Engineer: The target is a DUF1330 domain-containing protein: MPKGYWVSVYRTISDPEKLAAYNKLARQAVQPWGGRTLVRGGRVVAHDAGIAERTVLVEFDSFEQAVAARESAAYQEALVALSDGVERDFRIVEGID

The starting nanobody is: QVQLVESGGGSVQAGGSLRLSCAASGNTLSAYVMGWFRQAPGKEREGVAALNAGDGSTYYADSVKGRFTVSLDNAKNTVYLQMNSLKPEDTALYYCAAAYDDGDKLTIRPRYYQYWGQGTQVTVSA

The predicted pose of the binder on its target:
């Protein structure tokens, strides 16, 4: 079964305190859905239109689990805490395996 | 988005003390996890200590526990590493690093840190 992925690439972090609050809630929110963090804010090299800022990659057992995690009530609460604290691209994408 | 500059390195005899400083600019540290790392010649970079700047919690490598203390001065936007009872095996290039607080347990694994200083040398002679 192909994996599902959260790909979250940040452009601007204008409120690091809101990001911190979001991170704490989001970590708890994804646990029931089996998310495995593969990349969490490590070093970034950017090319083309890329931005050398925080990048997060989470792997789920399926695309459907990745979507369900995003739509969960607990994760929506985390998004309220994030509010307007960042600009990011957040994508859910299916893997090839 | 945060710049880190270490200072305070130097040479000291075994049993001595040094205090390293890591001055941050660009943002306040309150939403960050701060880490101290070191690298001896021919060895991989290893974690020494971490501090969550928001809640003050700390974590230490077993090899330095009881001898080293990490602390924060919010007014100066600076993290310190007080190193006591230094040993020759503490000789290394010491780095400060920062990561956004992820709500996870504190870690001294280098791959979790995005922003790095240039390092400051500590040499402990027998």
């Amino acid at each position: 079964m192909p994996k599902g992925y959260w790909v979250s690439v940040y452009r601007t972090i204008s409120d690091p305190e809101k990001l911190a609050a979001y991170n704490k809630l989001a970590r708890q929110a994804v646990q029931p859905w089996g998310g495995r963090t593969l990349v969490r804010g490590g070093r970034v090299v950017a090319h083309d239109a890329g931005i050398a800022e925080r990048t997060v990659l989470v792997e789920f057992d399926s695309f459907e689990q990745a979507v369900a995690a995003r739509e969960s009530a607990a994760y929506q609460e985390a998004l309220v805490a994030l509010s307007d604290g960042v600009e990011r691209d957040f994508r859910i994408v299916e893997g090839i395996d | 988005q945060v710049q880190l500059v270490e200072s305070g390195g130097g040479s000291v005899q075994a049993g001595g003390s040094l205090r390293l400083s890591c001055a941050a600019s660009g943002n306040t540290l309150s939403a960050y996890v701060m880490g101290w790392f070191r690298q001896a010649p021919g060895k991989e970079r290893e974690g020494v200590a971490a501090l969550n700047a928001g809640d003050g919690s700390t974590y230490y490598a077993d090899s330095v526990k009881g001898r080293f203390t990490v602390s924060l001065d919010n007014a100066k936007n600076t993290v310190y590493l007080q190193m006591n009872s230094l040993k020759p095996e503490d000789t290394a290039l010491y780095y400060c690093a920062a990561a956004y607080d992820d709500g996870d347990k504190l870690t001294i694994r280098p791959r979790y840190y995005q922003y790095w200083g240039q390092g400051t040398q500590v040499t402990v002679s027998a």

How does it sit?

Analyst: Numbering each chain sequentially, CDR1 meets the target's helical Pro16 and Glu17. In CDR3, Tyr100 packs against target Ile13, Leu19 and Arg54, while Asp102 and Asp104 face an arginine patch formed by Arg27, Arg40 and Arg54. The nanobody's Gln114 and Tyr115 hydrogen-bond to target Glu53. All structures and binding outcomes here are predictions, with no measured affinities behind them.

Engineer: With that as the template, what does Val33Ile in CDR1 do to binding?

Analyst: Nothing notable; predicted binding holds steady. Neither side chain makes lasting contact with the target, so the extra methyl group has little to act on.

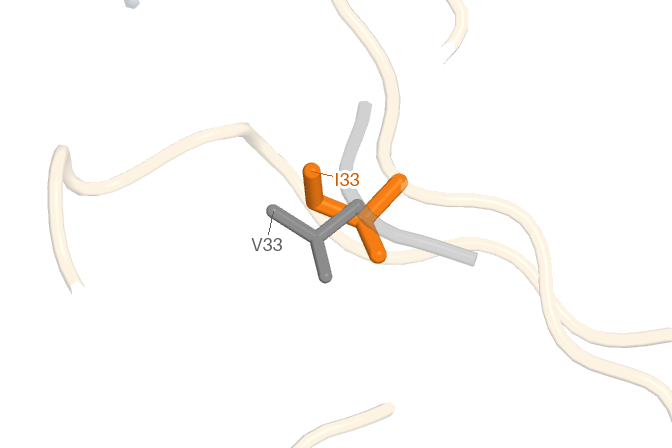
Val33Ile has no target residue near enough to draw; close-ups show old side chains gray, new ones orange and target residues blue. Dashes in these pictures mark polar contacts in a single prediction; some don't hold up in repeat predictions, and the text doesn't count them.

Engineer: Does Asp102Asn in CDR3 make it a weaker binder?

Analyst: No, modelled binding is essentially unchanged. Asn gives up the salt bridges to target Arg40 and Arg54 and the hydrogen bond to Asn23, but still packs against Arg40 and hydrogen-bonds to Arg54. The charge seems dispensable.

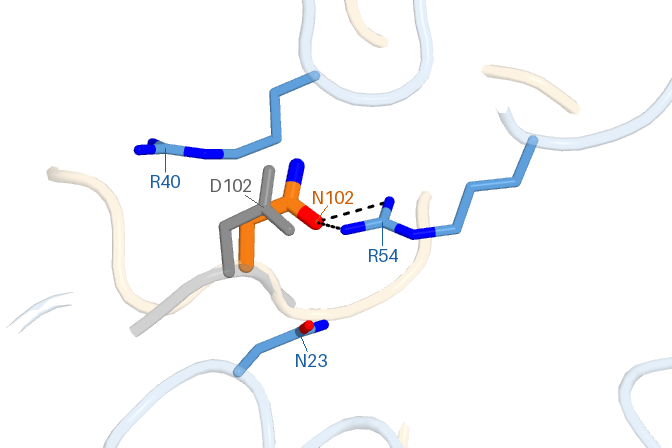
Asp102Asn with target Asn23, Arg40 and Arg54.

Engineer: Would ordering Asp102Ser give me a better binder?

Analyst: No, a worse one is predicted, with no reliable placement on the target. Serine may be too short to reach the arginines that Asp and Asn engage.

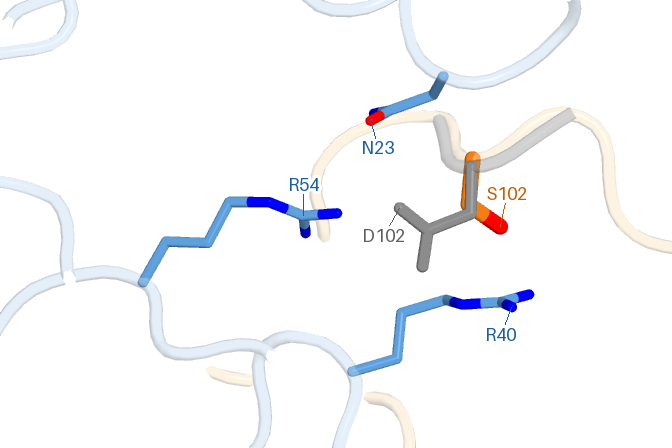
Asp102Ser with target Asn23, Arg40 and Arg54.

Engineer: Is binding better after Gly103Arg, or not?

Analyst: Not. It's predicted to be worse. Gly103 only grazes target Lys24 and Arg27, and the variant's position is uncertain. Added bulk and positive charge could both be unwelcome there.

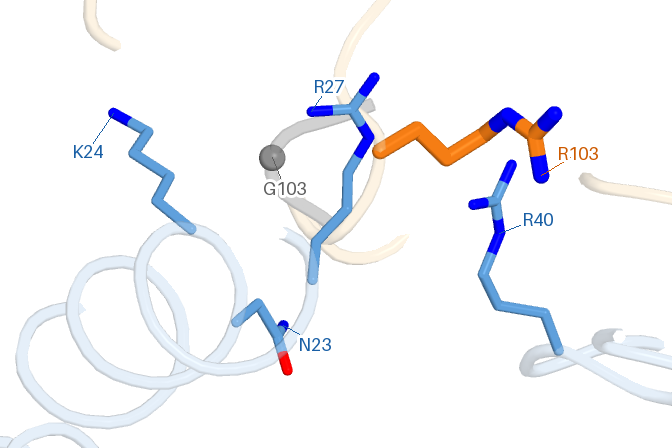
Gly103Arg, overlaid on the template's pose, with target Asn23, Lys24, Arg27 and Arg40.

Engineer: What does Gly103Leu do?

Analyst: It weakens predicted binding, again without a dependable pose. Leucine is uncharged, so the loop probably needs glycine's small size or backbone freedom.

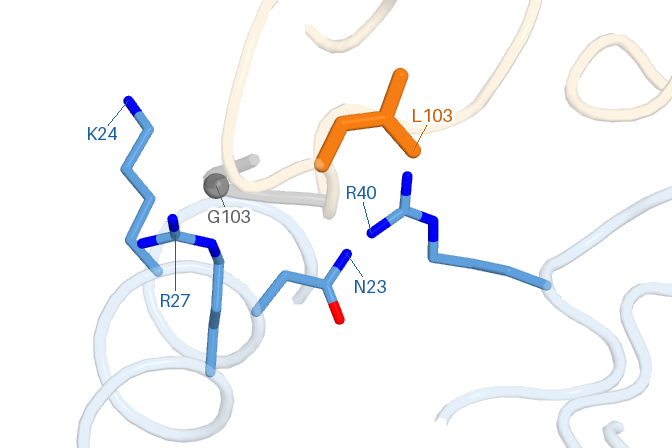
Gly103Leu, overlaid on the template's pose, with target Asn23, Lys24, Arg27 and Arg40.

Engineer: Does Gln114Glu, later in CDR3, weaken binding?

Analyst: No, predicted binding is far stronger, and this variant becomes the template. Gln hydrogen-bonded to target Glu53; Glu instead forms a salt bridge with Arg54 and packs against Gly41. That charge pairing plausibly drives the gain. The nanobody's Asn27, Tyr32 and Tyr100 also settle against target Pro16, while its Asp102 loses its bonds to Asn23 and Arg54.

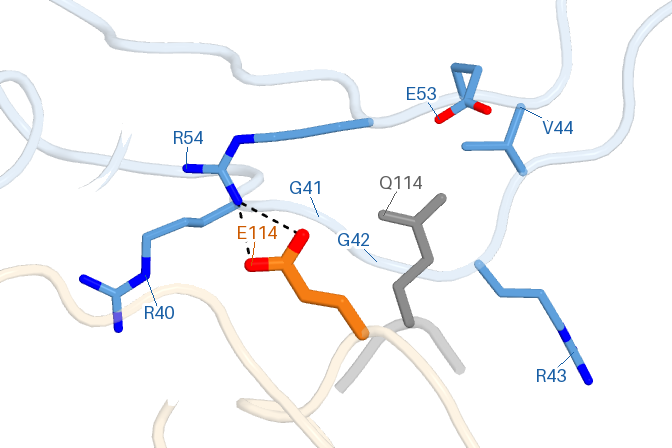
Gln114Glu with target Gly41, Glu53, Arg54 and their neighbors.

Engineer: Would Tyr100Arg give me a better binder than this template?

Analyst: No, a far worse one by prediction, with no trustworthy pose. Tyrosine's ring lies against target Ile13, Pro16, Leu19 and Arg54. Arginine is probably a poor match for that largely nonpolar surface and its adjoining positive charge.

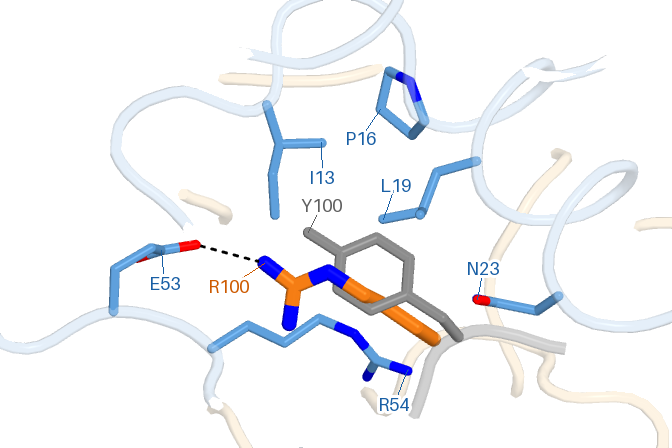
Tyr100Arg with target Ile13, Pro16, Leu19 and Arg54.

Engineer: Is binding better after Gly103Phe?

Analyst: It's computed to be far worse. Where glycine skimmed target Lys24 and Arg27, the ring yields no convincing arrangement, consistent with bulky side chains not fitting here.

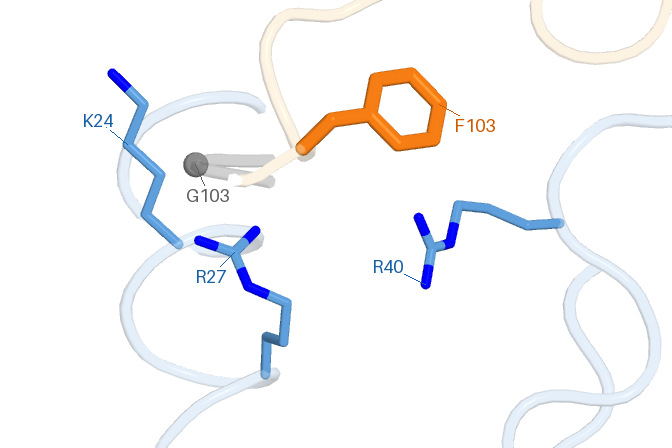
Gly103Phe with target Lys24, Arg27 and Arg40.

Engineer: What does Tyr100Trp do to binding?

Analyst: It greatly weakens modelled binding. Trp touches the same target residues as Tyr, but the nanobody's Ala31 loses target Glu17 and its Tyr32 loses Pro16. The larger ring may disturb CDR1, though the contacts hardly explain so large a drop.

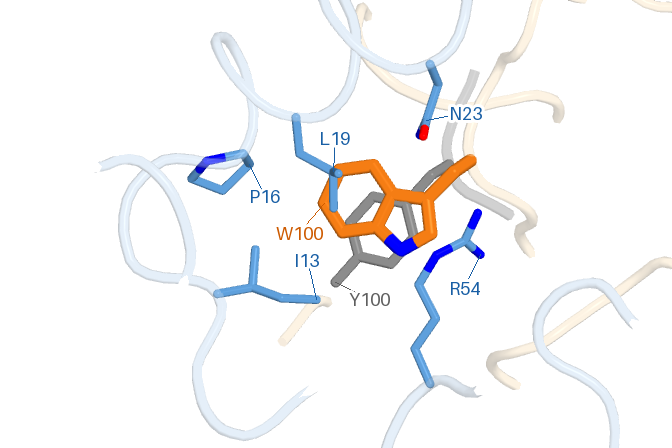
Tyr100Trp with target Ile13, Pro16, Leu19 and Arg54.

Engineer: Does Glu114Ser make it a weaker binder?

Analyst: Yes, far weaker in the prediction. Serine hydrogen-bonds to the backbone of target Gly41 but forfeits the Arg54 salt bridge. The nanobody's Asp102 pairs with Arg54 again, which apparently doesn't compensate.

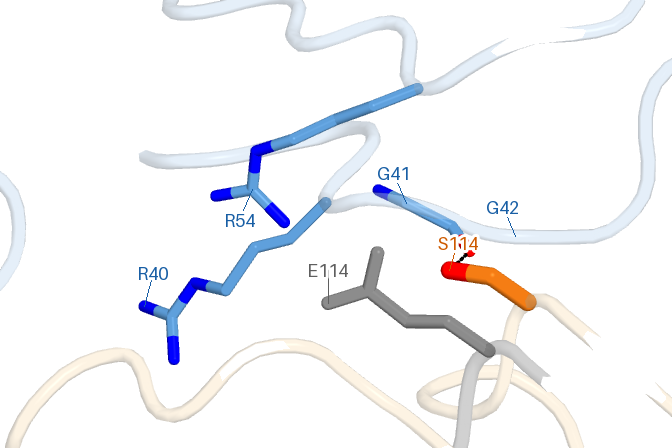
Glu114Ser with target Arg40, Gly41, Gly42 and Arg54.

Engineer: Would ordering Tyr32Arg in CDR1 get me a better binder?

Analyst: No, expect a far worse one. Tyrosine packs against target Pro16, whereas arginine scarcely reaches it, and the nanobody's Tyr100 loses that proline too. Aromatic rings stack well on proline, which may be what this position supplies.

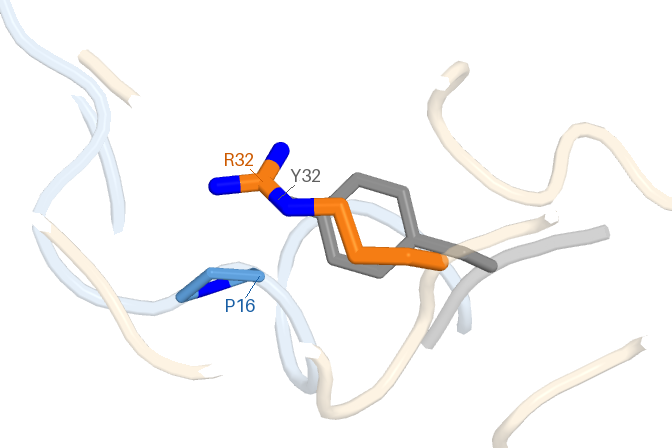
Tyr32Arg with target Pro16.

Engineer: Is binding better after Tyr32Pro, or not?

Analyst: Not. It's predicted to be far worse, and the pose is unresolved. Proline also removes the aromatic partner of target Pro16 and may distort CDR1.

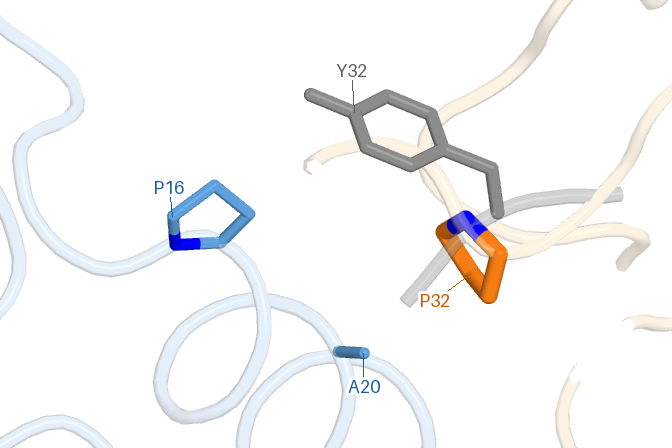
Tyr32Pro, overlaid on the template's pose, with target Pro16 and Ala20.

Engineer: What does Asp102Tyr do?

Analyst: Predicted binding holds about steady, so Asp stays. Tyr trades the salt bridge with target Arg40 for packing against Asn23, Arg27 and Arg40 and a hydrogen bond to Arg54, while CDR1 loses some contact with Pro16. As with Asn, reaching the arginines seems to matter more than charge.

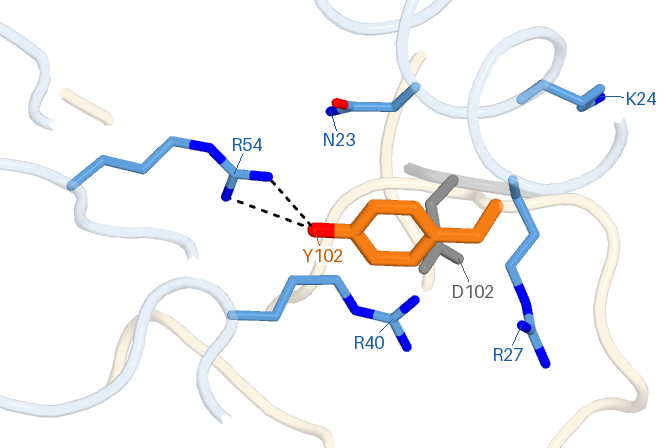
Asp102Tyr with target Asn23, Arg27, Arg40 and Arg54.

Engineer: Does Glu114Trp weaken binding?

Analyst: Yes, greatly, as modelled. Trp spreads over target Gly42, Arg43, Val44, Ala52 and Glu53, but the Arg54 salt bridge from this position goes, as does the one from the nanobody's Asp102 to Arg40. Broad packing seems no substitute for a well-placed carboxylate.

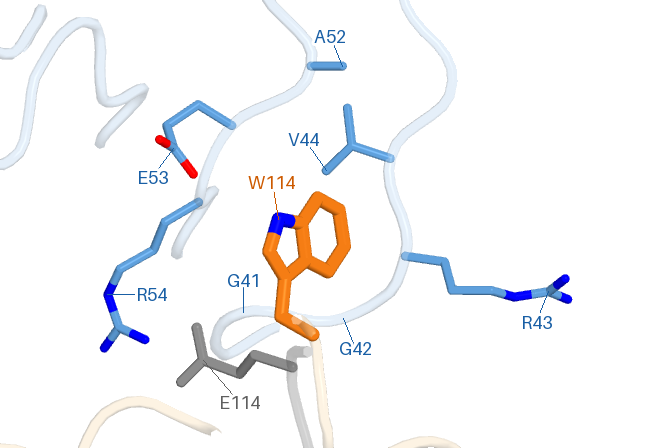
Glu114Trp with target Gly42, Arg43, Val44, Ala52, Glu53 and Arg54.

Engineer: Would Asp101Ala in CDR3 give me a better binder?

Analyst: No, an equivalent one is predicted. In the template, Asp101 forms a salt bridge with target Lys24. Alanine drops it and hydrogen-bonds to Asn23 through its backbone, suggesting the bridge is replaceable.

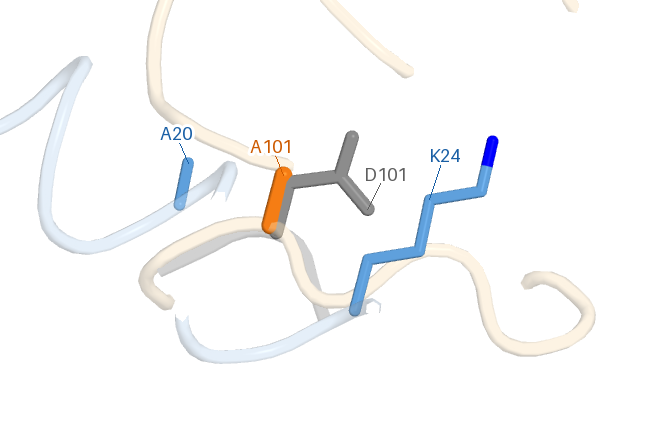
Asp101Ala with target Ala20 and Lys24.

Engineer: Is binding better after Ala31Tyr in CDR1?

Analyst: It's predicted to be far worse, with no settled pose. Alanine sits against target Pro16 and Glu17, where a large ring may be hard to accommodate.

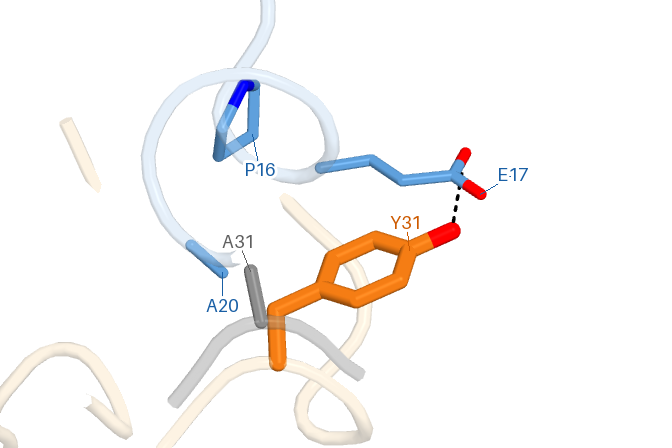
Ala31Tyr with target Pro16, Glu17 and Ala20.

Engineer: What does Asp101Gln do to binding?

Analyst: It strengthens predicted binding, and this variant becomes the template. Gln exchanges the salt bridge to target Lys24 for a backbone hydrogen bond to Asn23. Alanine did the same without a gain, so the contacts don't explain glutamine's advantage.

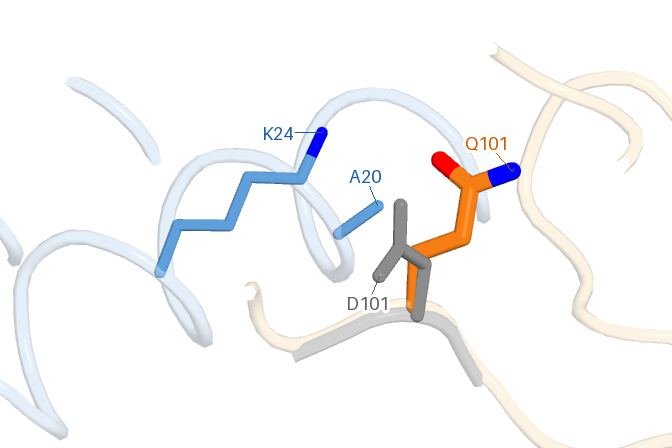
Asp101Gln with target Ala20 and Lys24.

Engineer: On this template, does Ala31Tyr make it a weaker binder?

Analyst: Yes, again far weaker by prediction. Here Tyr packs against target Pro16 and Glu17 and hydrogen-bonds to Glu17, but the nanobody's Ser30 loses its own bond to that glutamate. Crowding is plausible on both templates.

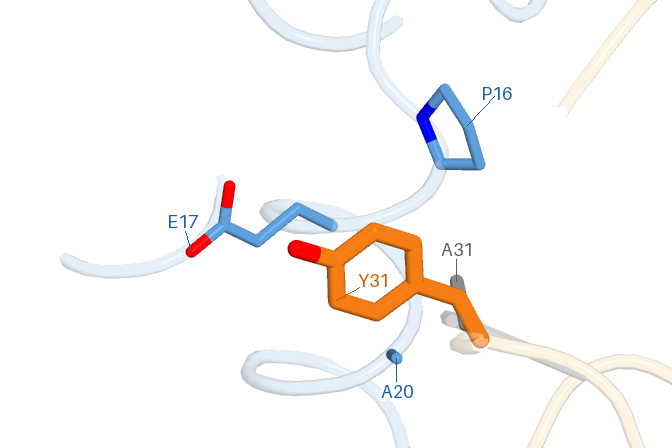
Ala31Tyr on the Gln101 template, with target Pro16, Glu17 and Ala20.

Engineer: Would ordering Ser30Arg give me a better binder?

Analyst: No, a computed equivalent, so Ser stays. A salt bridge replaces the hydrogen bond to target Glu17, and either polar link appears to serve.

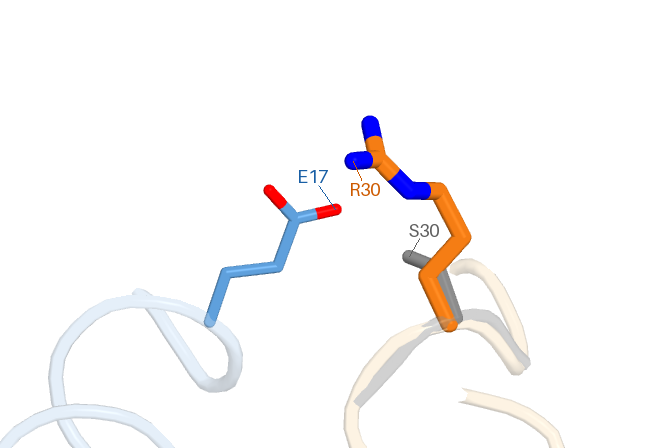
Ser30Arg with target Glu17.

Engineer: Which design comes out best overall?

Analyst: The one carrying Gln114Glu and Asp101Gln, predicted to bind far better than the start, with moderate confidence in its interface. Its sequence is: QVQLVESGGGSVQAGGSLRLSCAASGNTLSAYVMGWFRQAPGKEREGVAALNAGDGSTYYADSVKGRFTVSLDNAKNTVYLQMNSLKPEDTALYYCAAAYQDGDKLTIRPRYYEYWGQGTQVTVSA

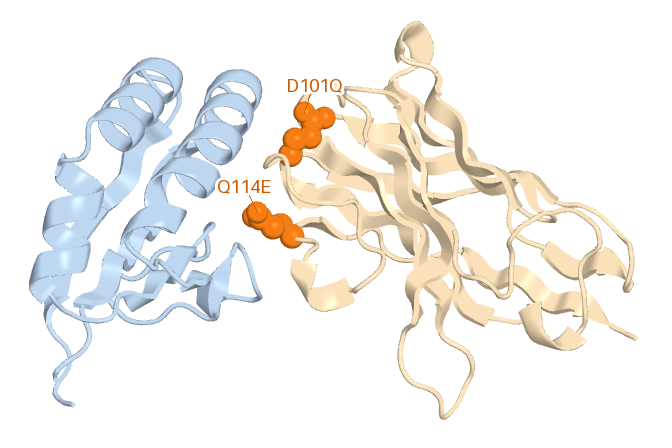
The final complex, with the target pale blue, the nanobody pale orange and the Gln101 and Glu114 side chains as orange spheres.

Engineer: What does this target want from a binder?

Analyst: The predictions favor glutamate at nanobody position 114, paired with target Arg54, and tyrosines at 100 and 32, the first covering target Ile13, Pro16 and Leu19 and the second resting on Pro16. They favor keeping Ala31 small and Gly103 free of a side chain; in the final model, that glycine's backbone hydrogen-bonds to target Arg27.

Nanobody position 102 seems to need enough reach to engage target Arg40, with Asp, Asn or Tyr serving. Asp104 and Tyr112 also contact that arginine, though neither is varied. Glutamine is preferred at 101, and either Ser or Arg at 30 can meet target Glu17.

The predictions disfavor bulk at 31 or 103, serine at 102, and replacing Tyr32, Tyr100 or Glu114, even where a larger ring preserves or widens the contact.